User: The target is a DUF6968 domain-containing protein from Corynebacterium, possibly just one domain of it: MSEHRVIAQRTYRDDEGEFTVGLRAPYQDGNDWICEIFTEGLDAGNLSVGGIDALQSIRLAVDMLDALIKTRPSAEAYGITGRF

The starting minibinder is: MKIKFEKQKMEFPKGGEITLEIDVEDNSIVMRFYRNGKYIASLRYEFDIDPEELREEVENNPDSEEFRKVAKLGFFPFLRIFLRIIEEEEEEQ

Predicted structure:
């Protein structure tokens, strides 16, 4: 289990069920800023992104989340509130 | 035991040289991008097998369904994202 807190996530639904994608709080590992990708209900493996600072790692991670969502082309967002 | 990794170079008229390296580290496969020799980004795909087993699978079965999944879900999307960013920078200048 990752020790880094999930800081943002979104749940989608399609005919296969529900899945969630998100990202965890970025942290520094040497000169790398690591942003771990969080998933549930997707067979996406354990992915993390590295960048030169925290904001870049988050941006790249969000782009990767978008790519993962697109593996389920009929998915619609579910459970989103105005607080995220 | 030999660990195969990839190293590729891409040159852009205004952006300089981009180097891509793919390495096996511990129980992970890591893709790293460098611009003019400086690290700029990476993607790590971690497996649920021990490092020795991963190294053996990379050596003996590089075209397995599992590694095709890694490429499809990780490496190609990340590469595409990165190339798009570089192309946008080239067009803005």
């Amino acid at each position: 289990m990752s020790e880094h807190r999930v800081i943002a996530q979104r749940t989608y639904r399609d005919d296969e069920g529900e899945f969630t994608v998100g990202l965890r709080a970025p942290y520094q590992d040497g000169n790398d800023w690591i942003c771990e990708i969080f998933t549930e209900g997707l067979d996406a493996g354990n992915l993390s992104v590295g960048g030169i600072d925290a904001l870049q790692s988050i941006r790249l991670a969000v782009d990767m989340l978008d790519a993962l969502i697109k593996t389920r082309p009929s998915a619609e967002a579910y459970g989103i509130t105005g607080r995220f | 035991m030999k660990i195969k990794f990839e190293k590729q170079k891409m040159e852009f008229p205004k952006g300089g040289e981009i180097t891509l390296e793919i390495d096996v580290e511990d129980n992970s496969i890591v893709m790293r991008f460098y611009r003019n020799g400086k690290y700029i980004a990476s993607l790590r795909y971690e497996f649920d097998i021990d490092p020795e087993e991963l190294r053996e699978e990379v050596e003996n079965n590089p075209d397995s369904e599992e590694f095709r999944k890694v490429a499809k879900l990780g490496f190609f999307p990340f590469l595409r994202i990165f190339l798009r960013i570089i192309e946008e920078e080239e067009e803005e200048q």

Where do they meet?

Expert: The binder's fourth strand pairs with the target strand running from Asn46 to Gly51, through backbone hydrogen bonds from binder Ser42, Arg44 and Glu46. Alongside, the binder's second helix sets Pro77, Phe78 and Ile81 against a hydrophobic patch formed by target Val49, Leu60 and Met64. Binder Lys69 and Arg84 form salt bridges with target Asp43 and Asp63, respectively. All structures and binding outcomes here are computed predictions, not measurements.

User: The starting design is the baseline. What does Tyr45→Lys do in the binder's pairing strand?

Expert: Predicted affinity is lower. The tyrosine packs against target Gly45 and Leu47. Lysine keeps Leu47 and hydrogen-bonds to the target's Ala44 backbone, but loses Gly45, while binder Pro77 leaves target Met64. A broad ring probably covers this surface better than a flexible, charged chain.

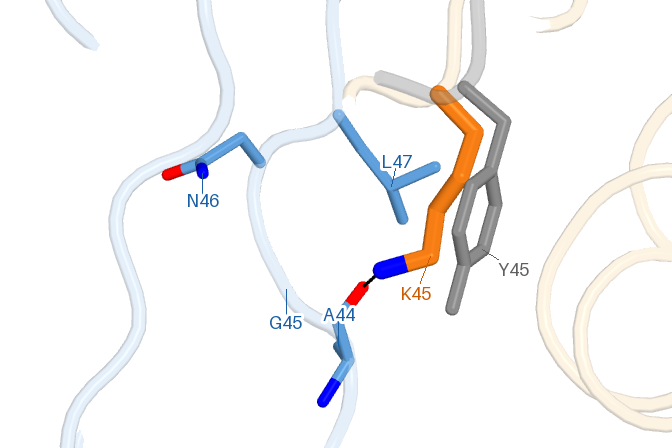
Tyr45→Lys beside target Ala44, Gly45, Asn46 and Leu47, with the old side chain gray, the new one orange and target residues blue. The close-ups each come from a single predicted structure, whose polar contacts are dashed; some don't hold up in repeat predictions, and the text doesn't count them.

User: And Leu43→Val, on the same strand?

Expert: It is a much poorer predicted binder. The side chain trades target Leu47 for Met64, and binder Phe78 loses its whole hydrophobic patch. Binder Arg80 gains a salt bridge with target Asp66 but comes near the like-charged Lys70. Valine's branching close to the backbone may disturb how the neighboring helix sits.

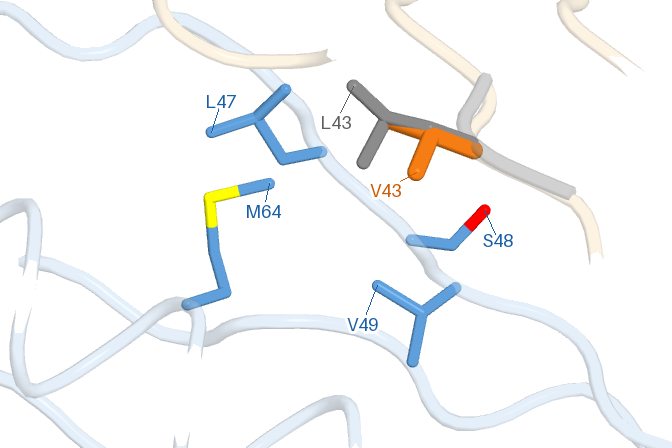
Leu43→Val with target Leu47, Ser48, Val49 and Met64.

User: What about Ile81→Ala in the second helix?

Expert: Predicted affinity is about the same, so the baseline stays. Isoleucine touches target Asp63 and Met64, whereas alanine reaches only Asp63. New packing of binder Leu73 on target Thr71 and binder Ile85 on target Arg59 may compensate.

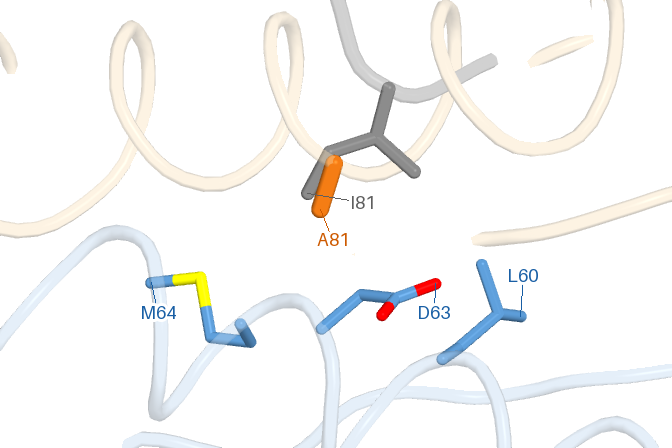
Ile81→Ala with target Leu60, Asp63 and Met64.

User: How does Leu43→Ser fare?

Expert: It is expected to bind about as well as the baseline. Serine gives up target Leu47 and only grazes Ser48, Val49 and Met64. Binder Leu73 picks up Leu47 and Met64, perhaps offsetting that loss and the broken salt bridge from binder Lys69. Position 43 apparently need not be hydrophobic.

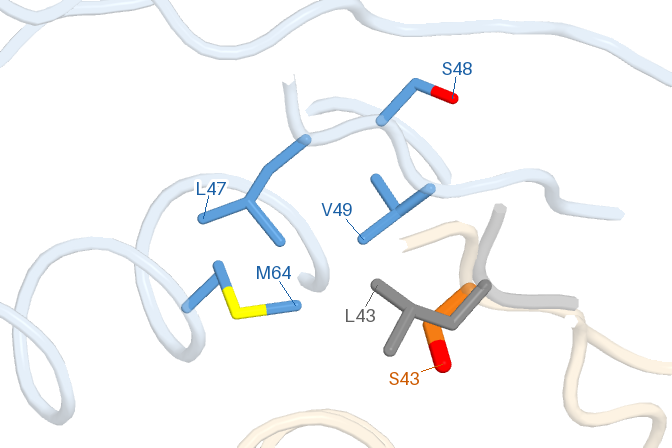
Leu43→Ser with target Leu47, Ser48, Val49 and Met64.

User: What happens with Phe78→Met in the helix?

Expert: The variant is expected to be a weaker binder. Phenylalanine spans target Val49, Leu60 and Met64, while methionine misses Leu60. Both are nonpolar, so the ring's breadth and rigidity probably matter.

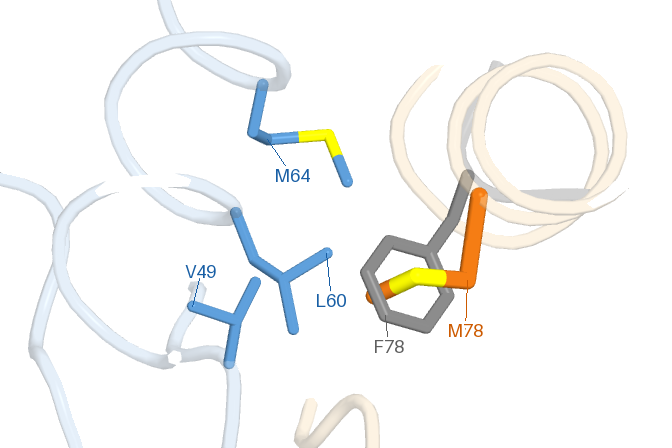
Phe78→Met with target Val49, Leu60 and Met64.

User: And Met1→Glu, at the binder's N-terminus?

Expert: Predicted affinity drops. Neither residue touches the target steadily. Elsewhere, binder Arg32 gains a salt bridge with target Asp32, and binder Tyr39 loses its hydrogen bond to the target's Gly51 backbone, but these shifts offer no clear explanation.

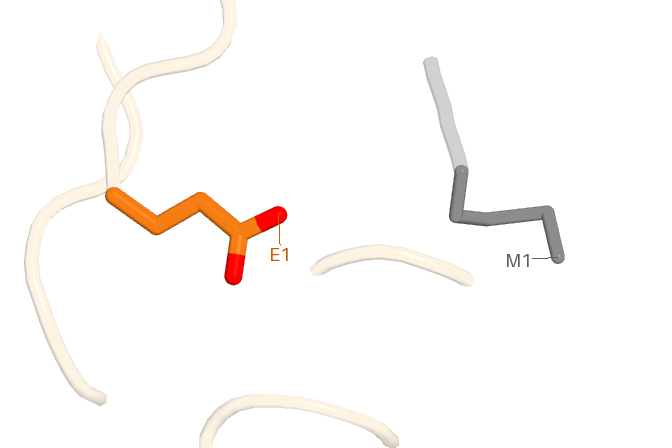
Met1→Glu, with the old binder laid onto the new pose and no target residue near enough to draw.

User: What does Arg44→Leu do in the pairing strand?

Expert: It gives a poorer predicted binder. Leucine keeps the backbone hydrogen bond with target Ser48 and adds packing on Ile34, Ser48 and Val49. However, binder Phe78 loses target Leu60, which may cost more than the new packing returns.

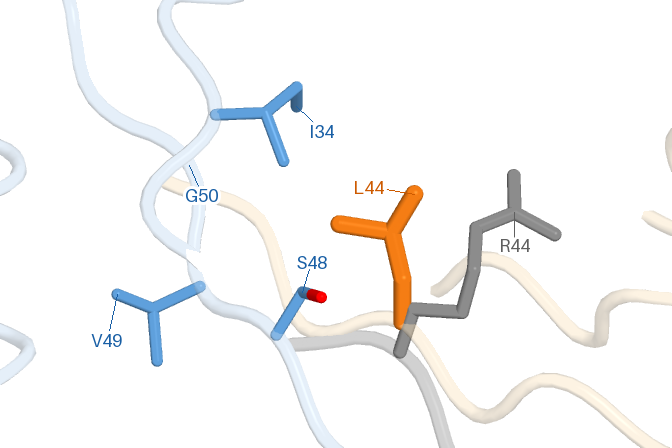
Arg44→Leu with target Ile34, Ser48, Val49 and Gly50.

User: How about Leu43→Pro?

Expert: Predicted affinity is far lower. Where leucine rests on target Leu47, the proline variant cannot be placed on the target reliably. Proline lacks a backbone amide hydrogen and restricts backbone angles, so it probably distorts the pairing strand.

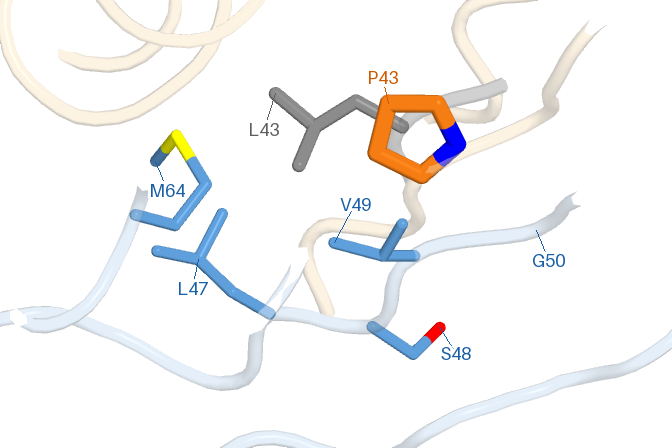
Leu43→Pro laid onto the baseline's pose, with target Leu47, Ser48, Val49, Gly50 and Met64.

User: What comes of Ile81→Lys?

Expert: This is expected to be a much weaker binder. Lysine forms salt bridges with target Asp63 and Asp66, but sits near Lys70 and loses Met64. Binder Pro77 also loses Met64, and binder Phe78 leaves Val49 and Leu60. Since alanine is tolerated, the likely problem is a long, charged side chain unsettling the hydrophobic packing.

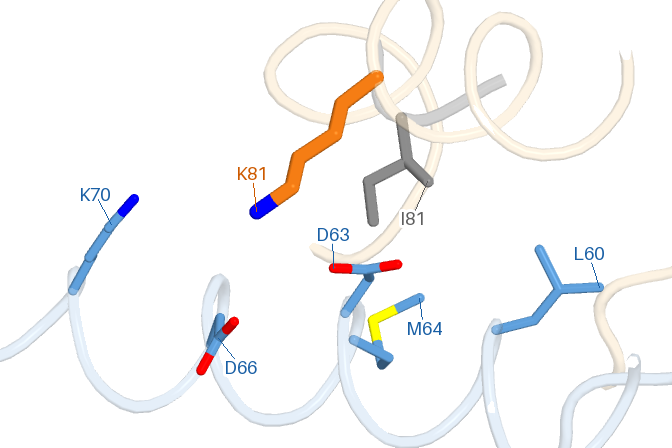
Ile81→Lys with target Leu60, Asp63, Met64, Asp66 and Lys70.

User: And Glu6→Gly, in a binder loop?

Expert: It is a better predicted binder and becomes the baseline. Neither residue makes a lasting contact with the target, so contacts don't explain the gain. Glycine's backbone freedom might suit the loop, though that is speculation.

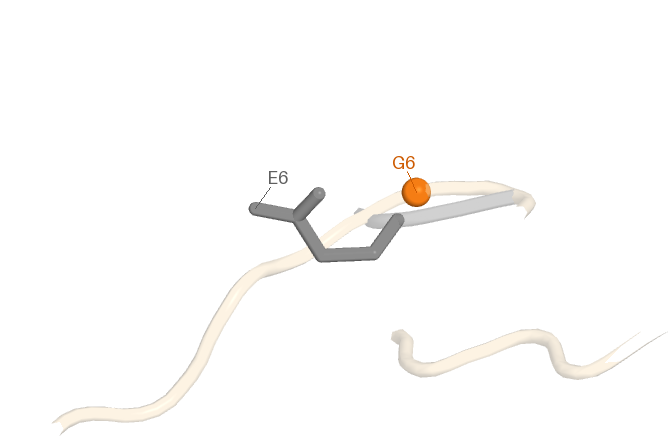
Glu6→Gly, with no target residue near enough to draw.

User: With Gly6 in place, what does Leu73→Tyr do in the helix?

Expert: Predicted affinity is essentially unchanged, and the mutation is not kept. In this baseline, leucine only brushes several target residues, including Ala44, Leu47 and Thr71. Tyrosine packs against Thr71, suggesting there is room for a ring but little reward.

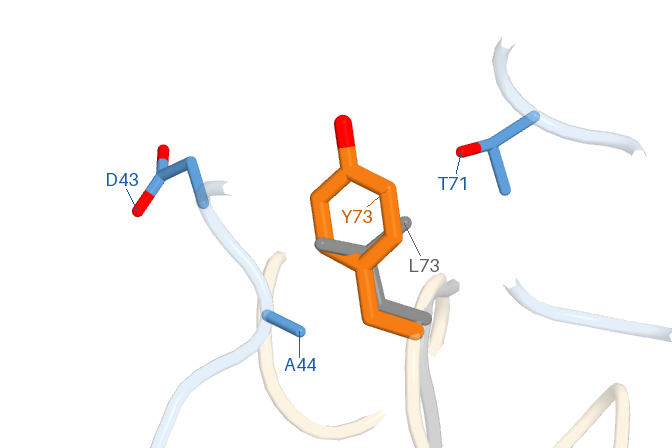
Leu73→Tyr with target Asp43, Ala44 and Thr71.

User: What about Ile40→Gln in the pairing strand?

Expert: Predicted affinity is higher, so Gln40 joins Gly6 in the baseline. Isoleucine skims target Gly51, Ile52 and Gln56, whereas the glutamine makes a hydrogen bond involving backbone with Gln56, which plausibly helps. Binder Tyr39 also switches its hydrogen bond from target Gly51 to Asp32, but that happens with Leu73→Tyr too, without benefit.

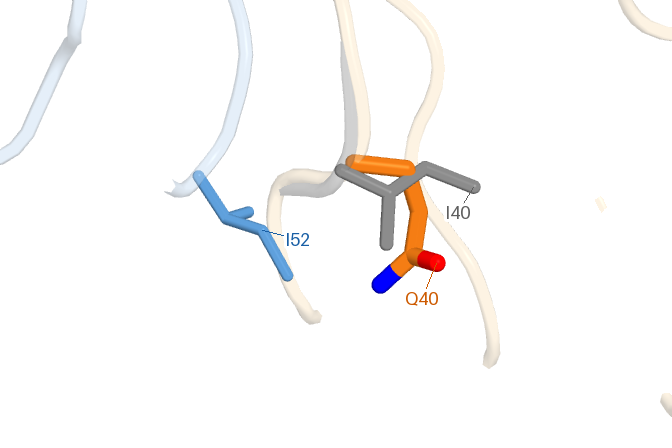
Ile40→Gln beside target Ile52.

User: How does Phe78→Tyr compare with this baseline?

Expert: It is a poorer predicted binder. The ring still covers target Val49, Leu60 and Met64, but binder Pro77 loses Met64. The added hydroxyl probably fits badly in this nonpolar patch.

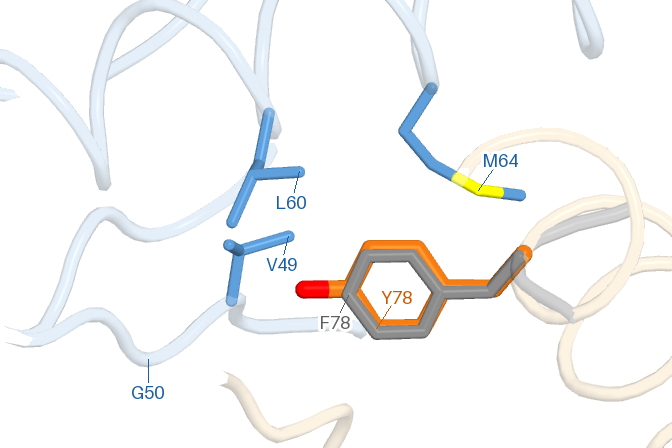
Phe78→Tyr with target Val49, Gly50, Leu60 and Met64.

User: And Ile81→Lys, now with Gly6 and Gln40 present?

Expert: Predicted affinity again falls sharply. Lysine forms a salt bridge with target Asp63, but it and binder Pro77 both lose Met64. No close approach to target Lys70 appears this time, so disrupted packing is a likelier common cause than repulsion.

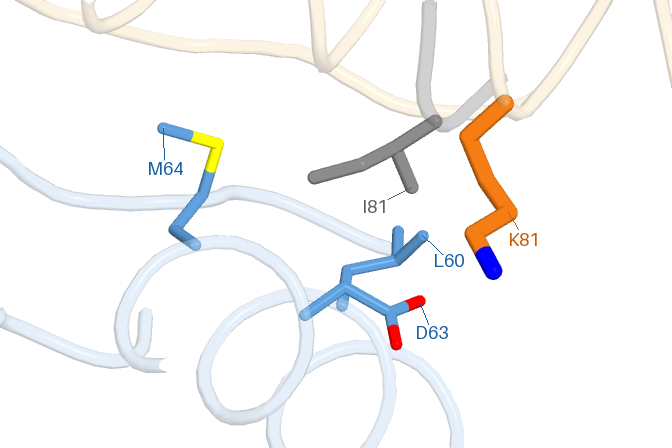
Ile81→Lys with target Leu60, Asp63 and Met64.

User: What does Leu43→Lys do?

Expert: The result is a far poorer predicted binder. Leucine packs on target Leu47, but with lysine no dependable binding arrangement emerges. Small, neutral serine is tolerated in its earlier round, so the trouble may be forcing a long, charged chain among hydrophobic residues.

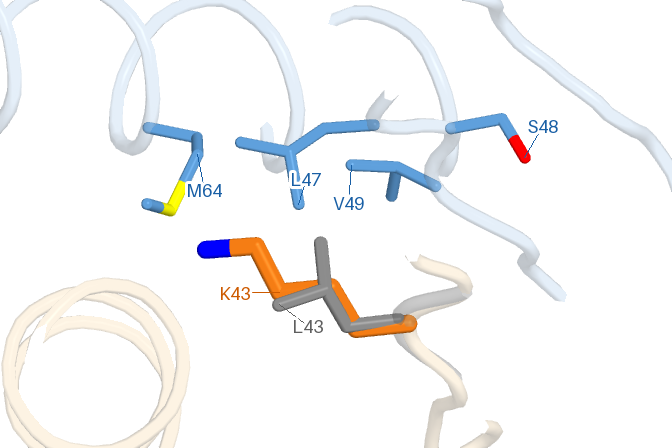
Leu43→Lys laid onto the baseline's pose, with target Leu47, Ser48, Val49 and Met64.

User: And Gln40→Leu?

Expert: It is expected to be a weaker binder. The hydrogen bond with target Gln56 disappears, and leucine makes only glancing contact there and with Gly50, Gly51 and Ile52. Like the original isoleucine, it seems to find little to pack against.

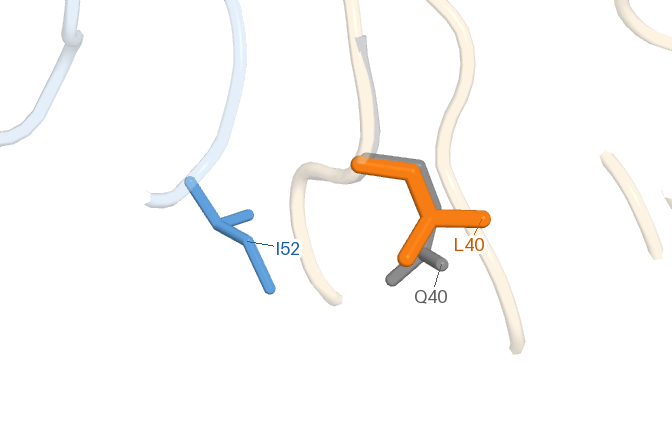
Gln40→Leu beside target Ile52.

User: What happens with Ser42→Tyr in the pairing strand?

Expert: Predicted affinity is much lower. Tyrosine keeps the backbone pairing with target Gly50 and packs on Asp32, Ile34, Val49 and Gly50. But serine's additional hydrogen bond to the Gly50 backbone goes, as does the bond from binder Gln40 to target Gln56. The bulky ring probably pushes this end of the strand out of its preferred fit.

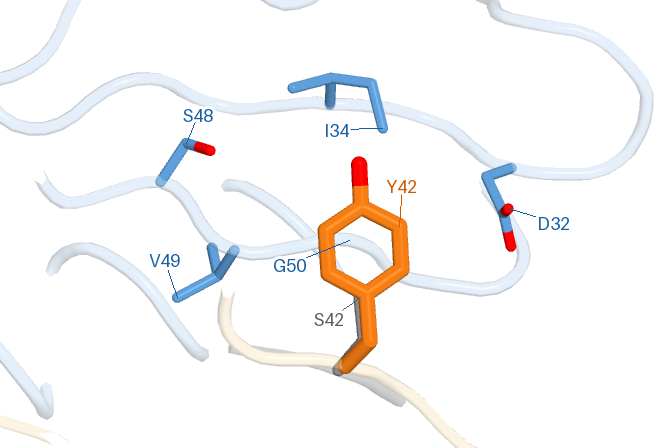
Ser42→Tyr with target Asp32, Ile34, Ser48, Val49 and Gly50.

User: Which design is best overall?

Expert: The one carrying Glu6→Gly and Ile40→Gln. It is a far better predicted binder than the start, with a confidently modeled interface: MKIKFGKQKMEFPKGGEITLEIDVEDNSIVMRFYRNGKYQASLRYEFDIDPEELREEVENNPDSEEFRKVAKLGFFPFLRIFLRIIEEEEEEQ

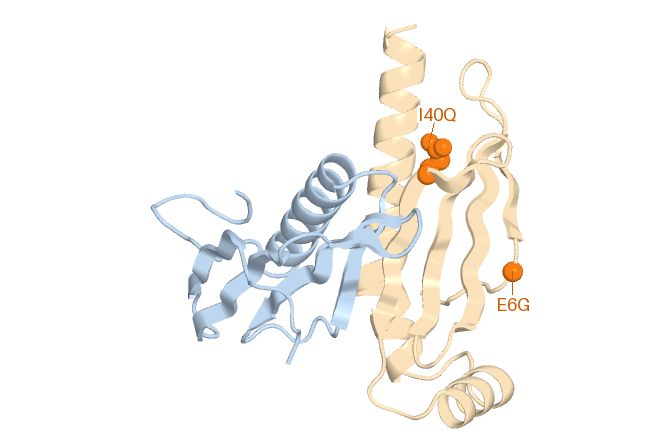
The final complex, with the target pale blue, the binder pale orange and side chains that differ from the start as orange spheres.

User: So what does this target want from a binder?

Expert: The predictions favor a strand that pairs through binder positions 42, 44 and 46 with target Gly50, Ser48 and Asn46. Along it, they favor polar glutamine at 40, small serine at 42, arginine over leucine at 44 and aromatic tyrosine at 45. Position 43 accepts leucine or serine. On the binder's helix, phenylalanine at 78 best suits target Val49, Leu60 and Met64, flanked by Pro77 and a nonpolar residue at 81, either isoleucine or alanine. Binder Tyr39 and Lys69 supply polar contacts at the edges, though neither is varied here. Away from the interface, glycine is favored at 6 and methionine at 1, for unclear reasons.

The changes to avoid are valine, proline or lysine at 43, lysine at 45 or 81, leucine at 40, a bulky ring at 42, and methionine or tyrosine at 78. Added packing or salt bridges tend not to raise predicted affinity when they disturb the strand's hydrogen bonds or the helix's hold on the hydrophobic patch.